Student: The target is a monooxygenase from Eubacteriales: MSVLLFMKMDLGVEKDNFDEVIENAFDESGVKRMLGLPTLQWKIWGTDPVKREGCGCYLFADRKAAEVYAAQAVSMLGSREGVTNVTAQIWTISEEQTRITKGPIDLPMISELQASV

The starting minibinder is: NFIFKSKKELYKELNKKLKILKEELKKKGLLNKKFKKLLKKMKKSKDVEEIFKYFIQLYREFVKVEDNKDEKELYVIFIKIYFIIQMLMEAEQ

Here is the predicted structure of the unmutated complex.
């Protein structure tokens, strides 16, 4: 049963250029790491330059995997310089309503796509 | 748990988790030659980027041989290994 993980954090409080903060935070290494994250189906990456926030909306194929990832990610991200107020929320998906409104919850795990290539 | 571990301690923890994964795969009858080869390569490598590439292949192989979600505890082990590798990547920077 797929679950939705939403993570949010404050980035670069009192930093000069938020575009540079985001470039470093959303770097190629971080994107590559998501490609190897077990049970991840997809991730939407987001920013709010006015509030100086970053977010991630993840679709995980397994609730327990999402819970373990979230707990560890909150700890790891919160220890990074310039990152504060890291939060994580996991929701059960209302699948019928989501499918009717075209939410993409039926996509395979990223690892399945790469394995078929 | 991982915040204050040294690089040496992280490699030790990685090898411990890889051994546990191998044992669990064996118990469940899922341990094949490809798993053994990939696990050996991960233990031998001193390049964390290589270790991560082998980890991705290891997880892909697990997805192929596991055809239902009754193996949920193995997913947890994979996530824990993933995080140890991520911390090693952080330590290399």
């Amino acid at each position: 049963m797929s679950v939705l993980l939403f993570m949010k954090m404050d980035l670069g409080v009192e930093k000069d250029n938020f575009d540079e903060v985001i470039e470093n935070a959303f770097d190629e290494s971080g994107v590559k790491r998501m490609l190897g994250l077990p049970t991840l189906q997809w991730k939407i990456w987001g920013t709010d330059p006015v509030k100086r926030e970053g977010c991630g909306c993840y679709l995980f194929a397994d609730r327990k995997a999402a819970e373990v990832y979230a707990a560890q990610a909150v700890s790891m991200l919160g220890s990074r310089e310039g990152v504060t107020n890291v939060t994580a929320q996991i929701w059960t998906i209302s699948e019928e309503q989501t499918r009717i409104t075209k939410g993409p919850i039926d996509l395979p795990m990223i690892s399945e796509l790469q394995a078929s290539v | 748990n991982f915040i204050f571990k040294s690089k040496k301690e992280l490699y030790k923890e990685l090898n411990k988790k890889l051994k546990i994964l191998k044992e669990e795969l064996k118990k469940k009858g899922l341990l094949n030659k490809k798993f053994k080869k990939l696990l050996k390569k991960m233990k031998k490598s001193k390049d964390v980027e290589e270790i991560f590439k082998y980890f991705i292949q290891l997880y892909r192989e697990f997805v192929k041989v596991e055809d239902n979600k009754d193996e949920k505890e193995l997913y947890v082990i994979f996530i824990k290994i993933y995080f140890i590798i991520q911390m090693l990547m952080e330590a290399e920077q």

Tutor: All the structures and binding changes we discuss are a computational model's predictions, not observations.

Student: What does F52→L/V63→L do to the binder?

Tutor: F52 rests on the target's R33 and G36, and V63 on its M109 and E112. The variant is predicted to bind worse. Its placement is uncertain, but both replacements stay hydrophobic, so shape may matter.

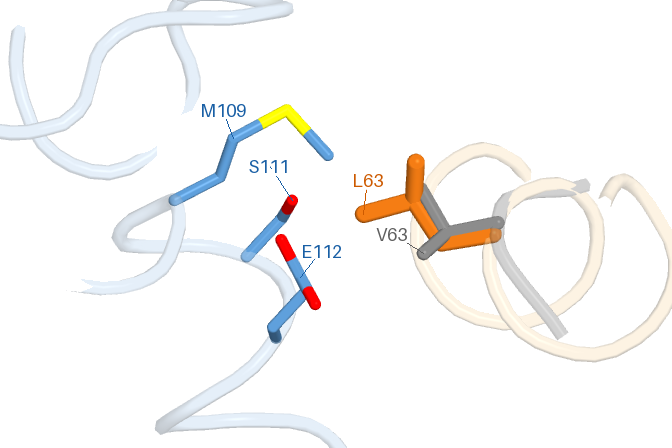
V63→L overlaid on the earlier pose near target M109, S111 and E112, with the old side chain gray, the new orange and target residues blue. The close-ups each come from a single predicted structure, whose polar contacts are dashed; the description keeps to bonds found in a majority of the models.

Student: And K64→R/Q86→F?

Tutor: The binder's K64 grazes target A115, while Q86 hydrogen-bonds to target R33. Predicted binding is worse. No reliable pose emerges, though phenylalanine's side chain cannot make that hydrogen bond.

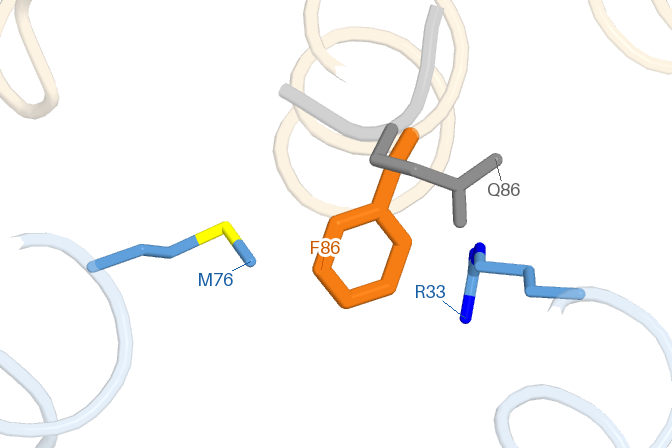
Q86→F near target R33 and M76.

Student: What about Y82→W/F83→I?

Tutor: Y82 hydrogen-bonds to the backbone of target R33 and packs against R33, G36, L37 and P38. F83 covers the target's Y69, Q72, A73 and M76. Predicted binding is about the same, so the starting design stays. W82 keeps the hydrogen bond and trades G36 for M34 and Y69, while I83 touches only Q72. Gains and losses may cancel.

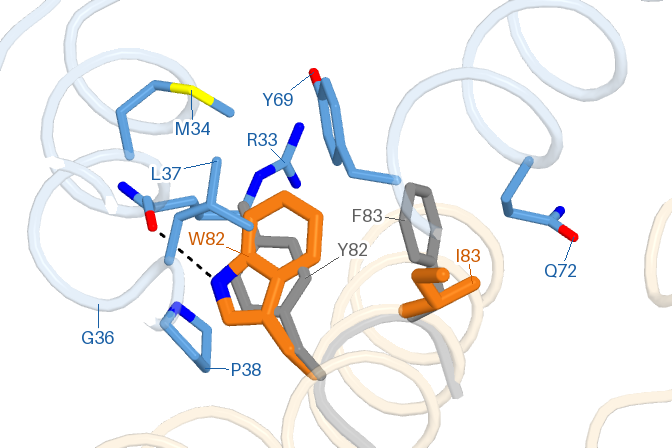
Y82→W/F83→I among target R33, M34, L37, P38, Y69 and Q72.

Student: Y59→Q/Y82→H?

Tutor: Y59 lies against target P38 and S111 and hydrogen-bonds to the backbone of T39. Y82 lines the target's R33 to P38 stretch. This variant is predicted to bind worse. Its contacts are unclear, but both replacements offer less nonpolar surface around P38.

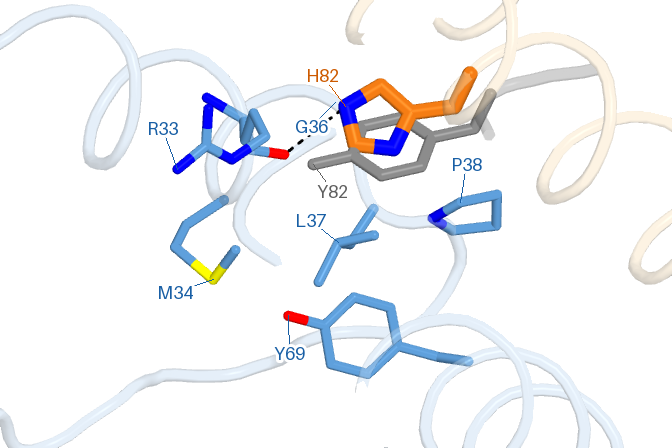
Y82→H near target R33, G36, L37 and P38.

Student: How does K80→R/Y82→E fare?

Tutor: K80 only brushes target Q72, whereas Y82 sits against L37 and P38. The prediction is worse binding, with no dependable pose. A carboxylate probably suits those nonpolar target residues poorly.

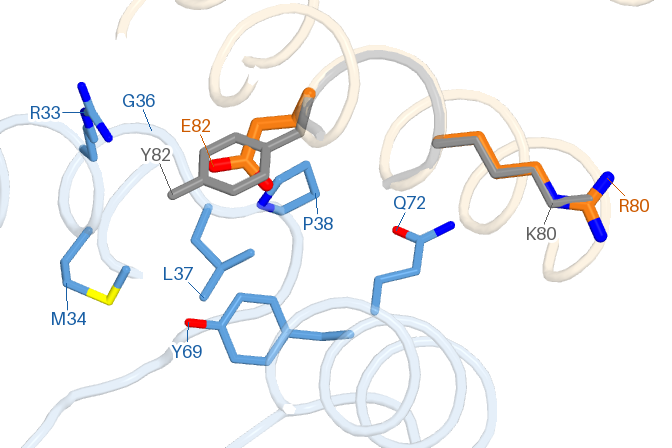
K80→R/Y82→E overlaid on the earlier pose near target R33, L37, P38 and Q72.

Student: And F78→M/F83→S?

Tutor: F78 touches target P38, and F83 spans the target's Y69 to M76 patch. The pair is predicted to bind worse. The arrangement is uncertain, but serine may leave too much of that patch uncovered.

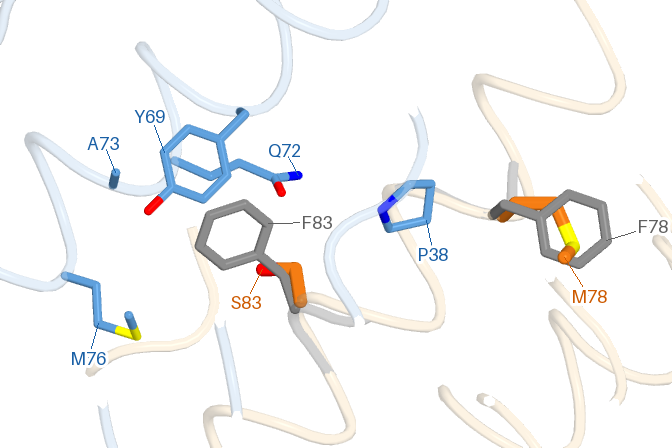
F78→M/F83→S overlaid on the earlier pose near target P38, Y69, Q72 and M76.

Student: What happens with R60→K/M89→L?

Tutor: R60 meets the target's Q114 and A115, and M89 its R33. Although both replacements are conservative, predicted binding is worse. There are no trustworthy contacts to explain it.

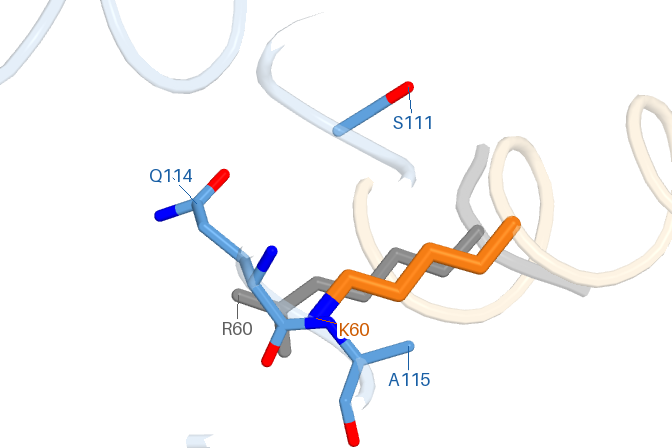
R60→K near target S111, Q114 and A115.

Student: F55→T/F78→R?

Tutor: Both phenylalanines, from neighboring binder helices, press on target P38. This one is predicted to bind worse. The pose is unresolved, but aromatic rings stack well on proline, and losing both while adding a charge may be costly.

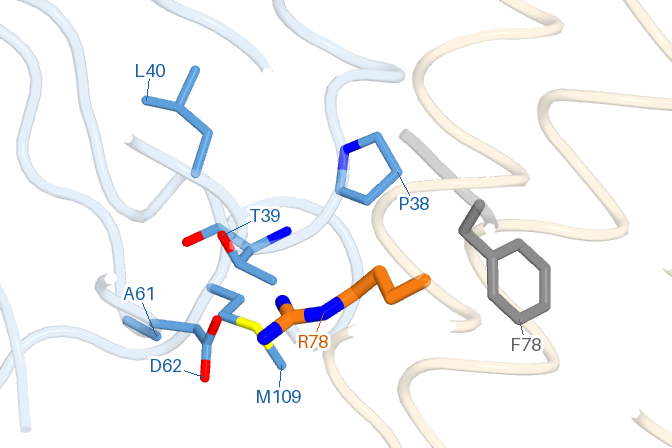
F78→R overlaid on the earlier pose near target P38, T39 and D62.

Student: How about K69→L/E90→A?

Tutor: K69, in a binder loop, makes no lasting contact. E90 forms salt bridges with target R33 and R80. Binding is predicted to be worse. No firm pose results, though alanine cannot pair with those arginines.

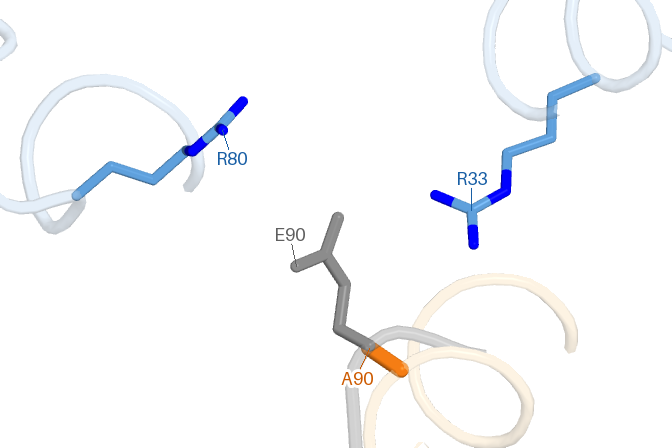
E90→A near target R33 and R80.

Student: And R60→Q/E73→K?

Tutor: R60 lies against target Q114 and A115, while E73 has no stable contact. Predicted binding is essentially unchanged, and neither replacement is kept. The placement is doubtful, so this only hints that position 60 can do without a positive charge.

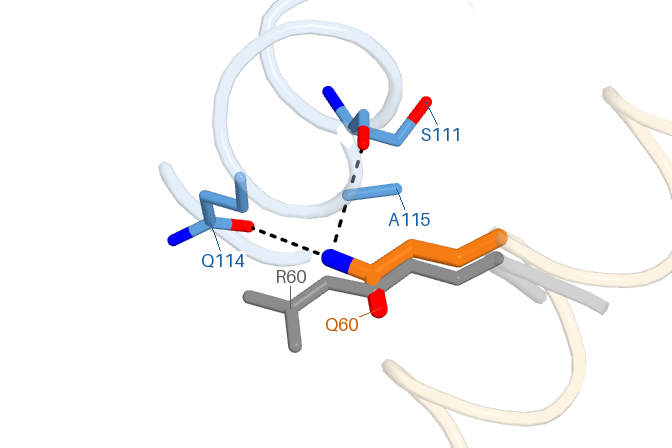
R60→Q beside target S111, Q114 and A115.

Student: What does R60→Y/K69→W give?

Tutor: Of these binder residues, only R60 steadily touches the target, at Q114 and A115. The variant is predicted to bind worse. Without a credible pose, neither new ring can be singled out.

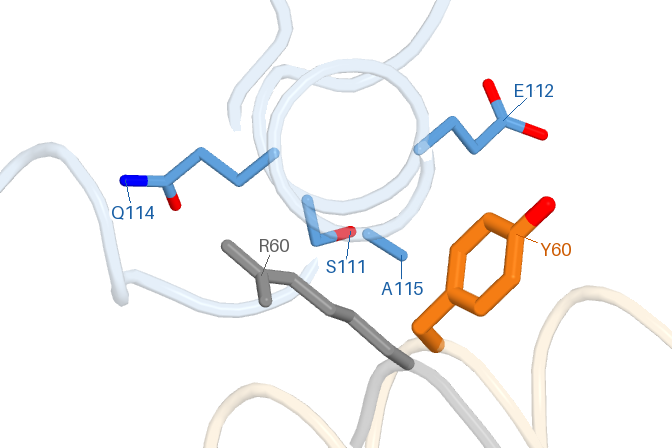
R60→Y near target E112, Q114 and A115.

Student: K53→Q/E90→V?

Tutor: K53 has no persistent contact, while E90 pairs with target R33 and R80. Worse binding is predicted. The geometry is uncertain, but as with alanine, losing the negative charge at 90 is a plausible cause.

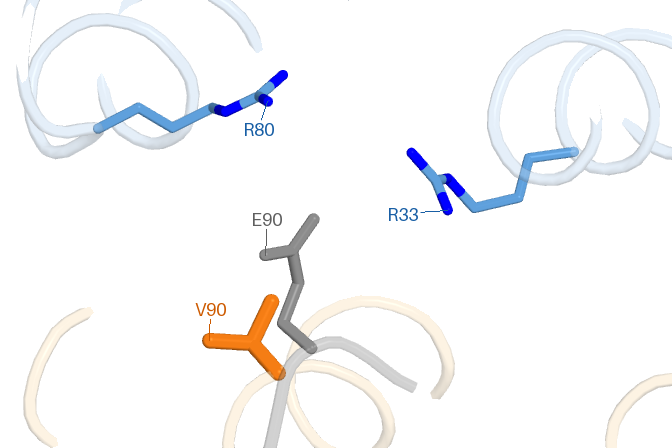
E90→V beside target R33 and R80.

Student: And R60→E/F83→R?

Tutor: R60 contacts target Q114 and A115, and F83 the patch around target Y69 and M76. Together the replacements are predicted to bind worse. The complex is poorly defined, though a charge may be unwelcome on that largely nonpolar patch.

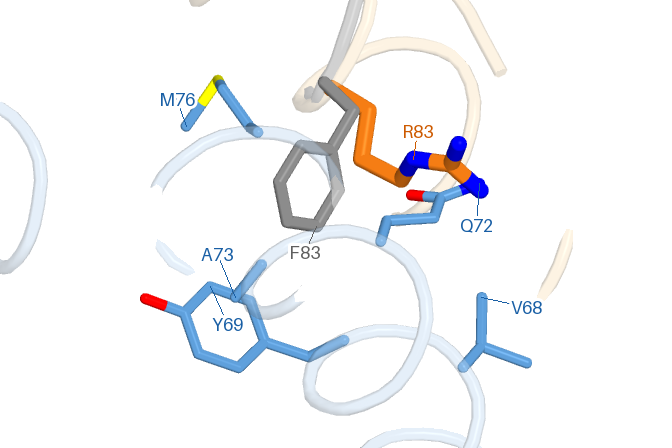
F83→R overlaid on the earlier pose near target Y69, Q72, A73 and M76.

Student: What about F55→H/Y75→N?

Tutor: F55 rests on target P38, and Y75 on target T39. This variant is predicted to bind far better and becomes the best design so far. H55 only skims G36 and P38, while N75 keeps T39 and adds a hydrogen bond to target D62. A short amide suits that carboxylate and may explain the gain, but the replacements cannot be credited separately.

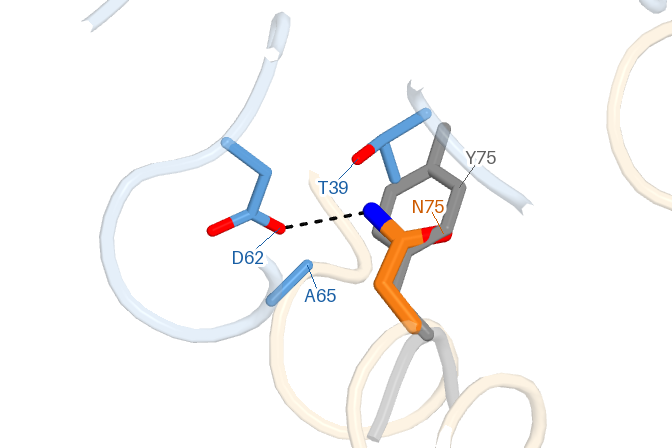
Y75→N near target T39, D62 and A65.

Student: What does adding I79→V/M87→E do?

Tutor: I79 nestles among target P38, A65, V68 and Y69, and M87 grazes target M76. Predicted binding is better, so both carry forward. V79 keeps the same neighbors, E87 still grazes M76, and the binder's E90 loses its salt bridge to R33. These contacts don't explain the gain, though valine may fit more comfortably.

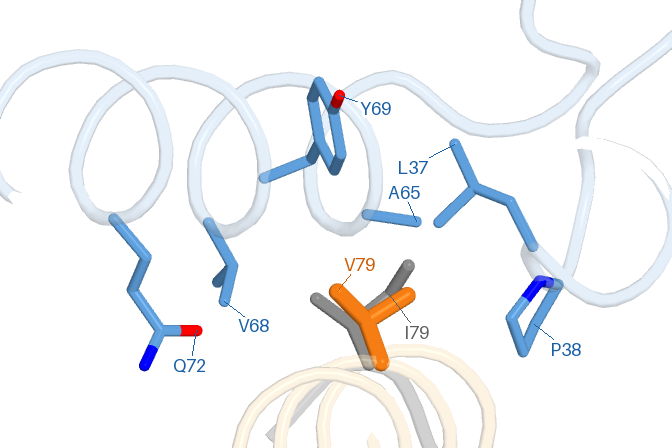
I79→V among target P38, A65, V68 and Y69.

Student: And K72→T/M89→I?

Tutor: The binder's K72 lies against the target's K64, and M89 against its R33. The variant is predicted to bind better, making it the best design so far. T72 packs against and hydrogen-bonds to target D62, while I89 stays on R33. Exchanging neighboring positive charges for a hydrogen bond probably helps, though I89 may contribute.

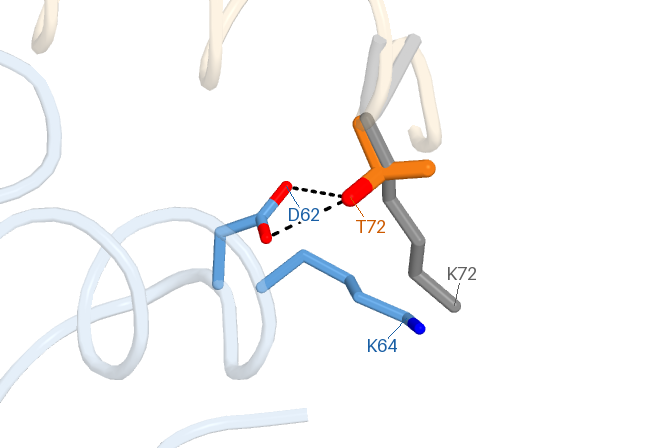
K72→T near target D62 and K64.

Student: How does Y59→T/F83→W compare with that design?

Tutor: Y59 now touches target P38 and S111, and F83 covers target Y69, Q72, A73 and M76. Predicted binding is far worse. T59 loses S111. W83 keeps its neighbors and hydrogen-bonds to Y69's backbone, while the binder's Y82 gains Y69 and its E87 hydrogen-bonds to Q72. The lost ring at 59, or strain from the bulkier W83, may outweigh those additions.

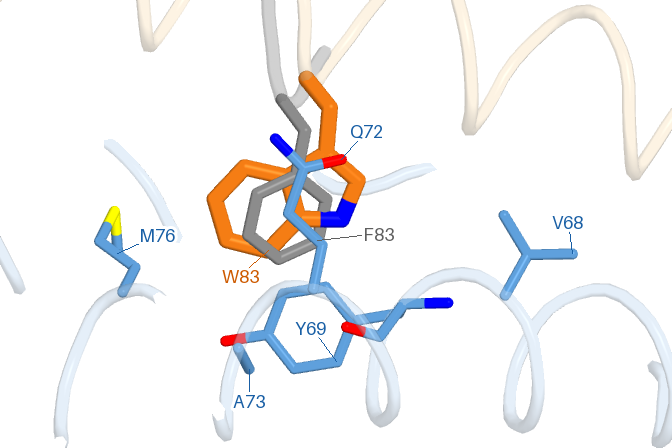
F83→W against target Y69, Q72, A73 and M76.

Student: T72→R/Y82→H?

Tutor: T72 hydrogen-bonds to target D62. Y82 bonds to the backbone of target R33 and packs against G36, L37 and P38. The pair is predicted to bind worse. R72 merely brushes target D62, M109 and E112, while H82 keeps L37 and P38 but bonds to G36's backbone instead. Arginine may be too long for its site, and histidine too short.

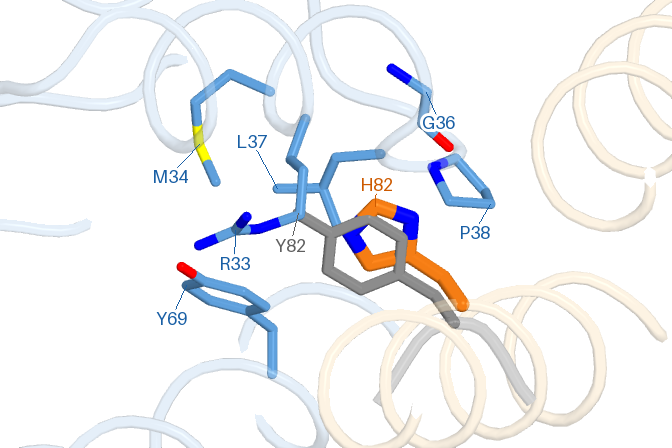
Y82→H beside target R33, G36, L37 and P38.

Student: And F2→M/Y59→L?

Tutor: F2, in a binder loop, grazes target S79, and Y59 touches target P38 and S111. The prediction is worse binding. M2 still grazes S79, while L59 keeps P38 but exchanges S111 for G36. The binder's H55 gains packing and a backbone hydrogen bond at G36, its K69 meets target M109, and its K80 leaves target V68. As with threonine, tyrosine's reach to S111 may be missed.

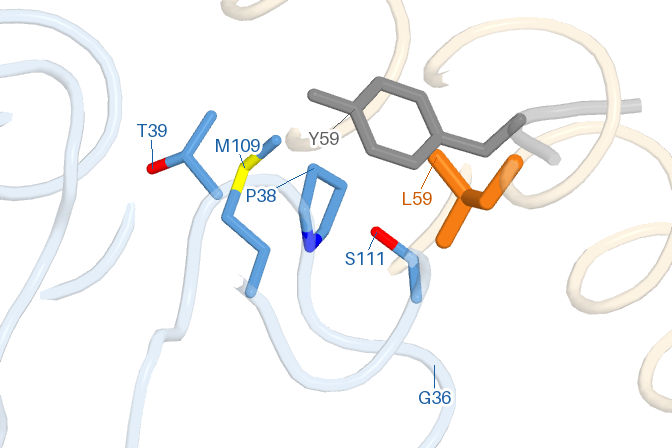
Y59→L near target G36, P38 and S111.

Student: Which design is best overall?

Tutor: The one carrying F55→H/K72→T/Y75→N/I79→V/M87→E/M89→I. It is predicted to bind far better than the start, with a confidently modelled interface in which E90 again pairs with both arginines.

Its sequence is: NFIFKSKKELYKELNKKLKILKEELKKKGLLNKKFKKLLKKMKKSKDVEEIFKYHIQLYREFVKVEDNKDETELNVIFVKIYFIIQELIEAEQ

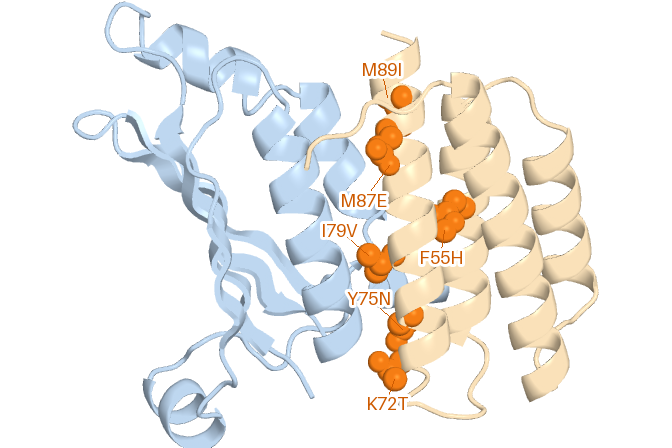
The final complex, with the target pale blue, the binder pale orange and side chains that differ from the start as orange spheres.

Student: What does this target want from a binder?

Tutor: The predictions favor a nonpolar center with polar partners around it, presented by the binder's third and fourth helices. Binder Y59, F78, V79 and Y82 surround target P38, and F83 covers the Y69 to M76 patch. That suggests aromatic rings at 59, 78, 82 and 83, and a compact hydrophobic residue at 79. Binder F52 and I56 cover target G36, and V63 meets M109 and E112.

Around target D62, the predictions favor short hydrogen-bond donors, as in binder T72 and N75. Target R33 takes a hydrogen bond from Q86, packing from I89 and a negative charge from E90, which also reaches target R80.

They disfavor shrinking 59 or 82, putting a charge at 78, 82 or 83, placing a long positive side chain at 72, and removing the acid at 90. Since replacements always come in pairs, each single-position preference remains an inference.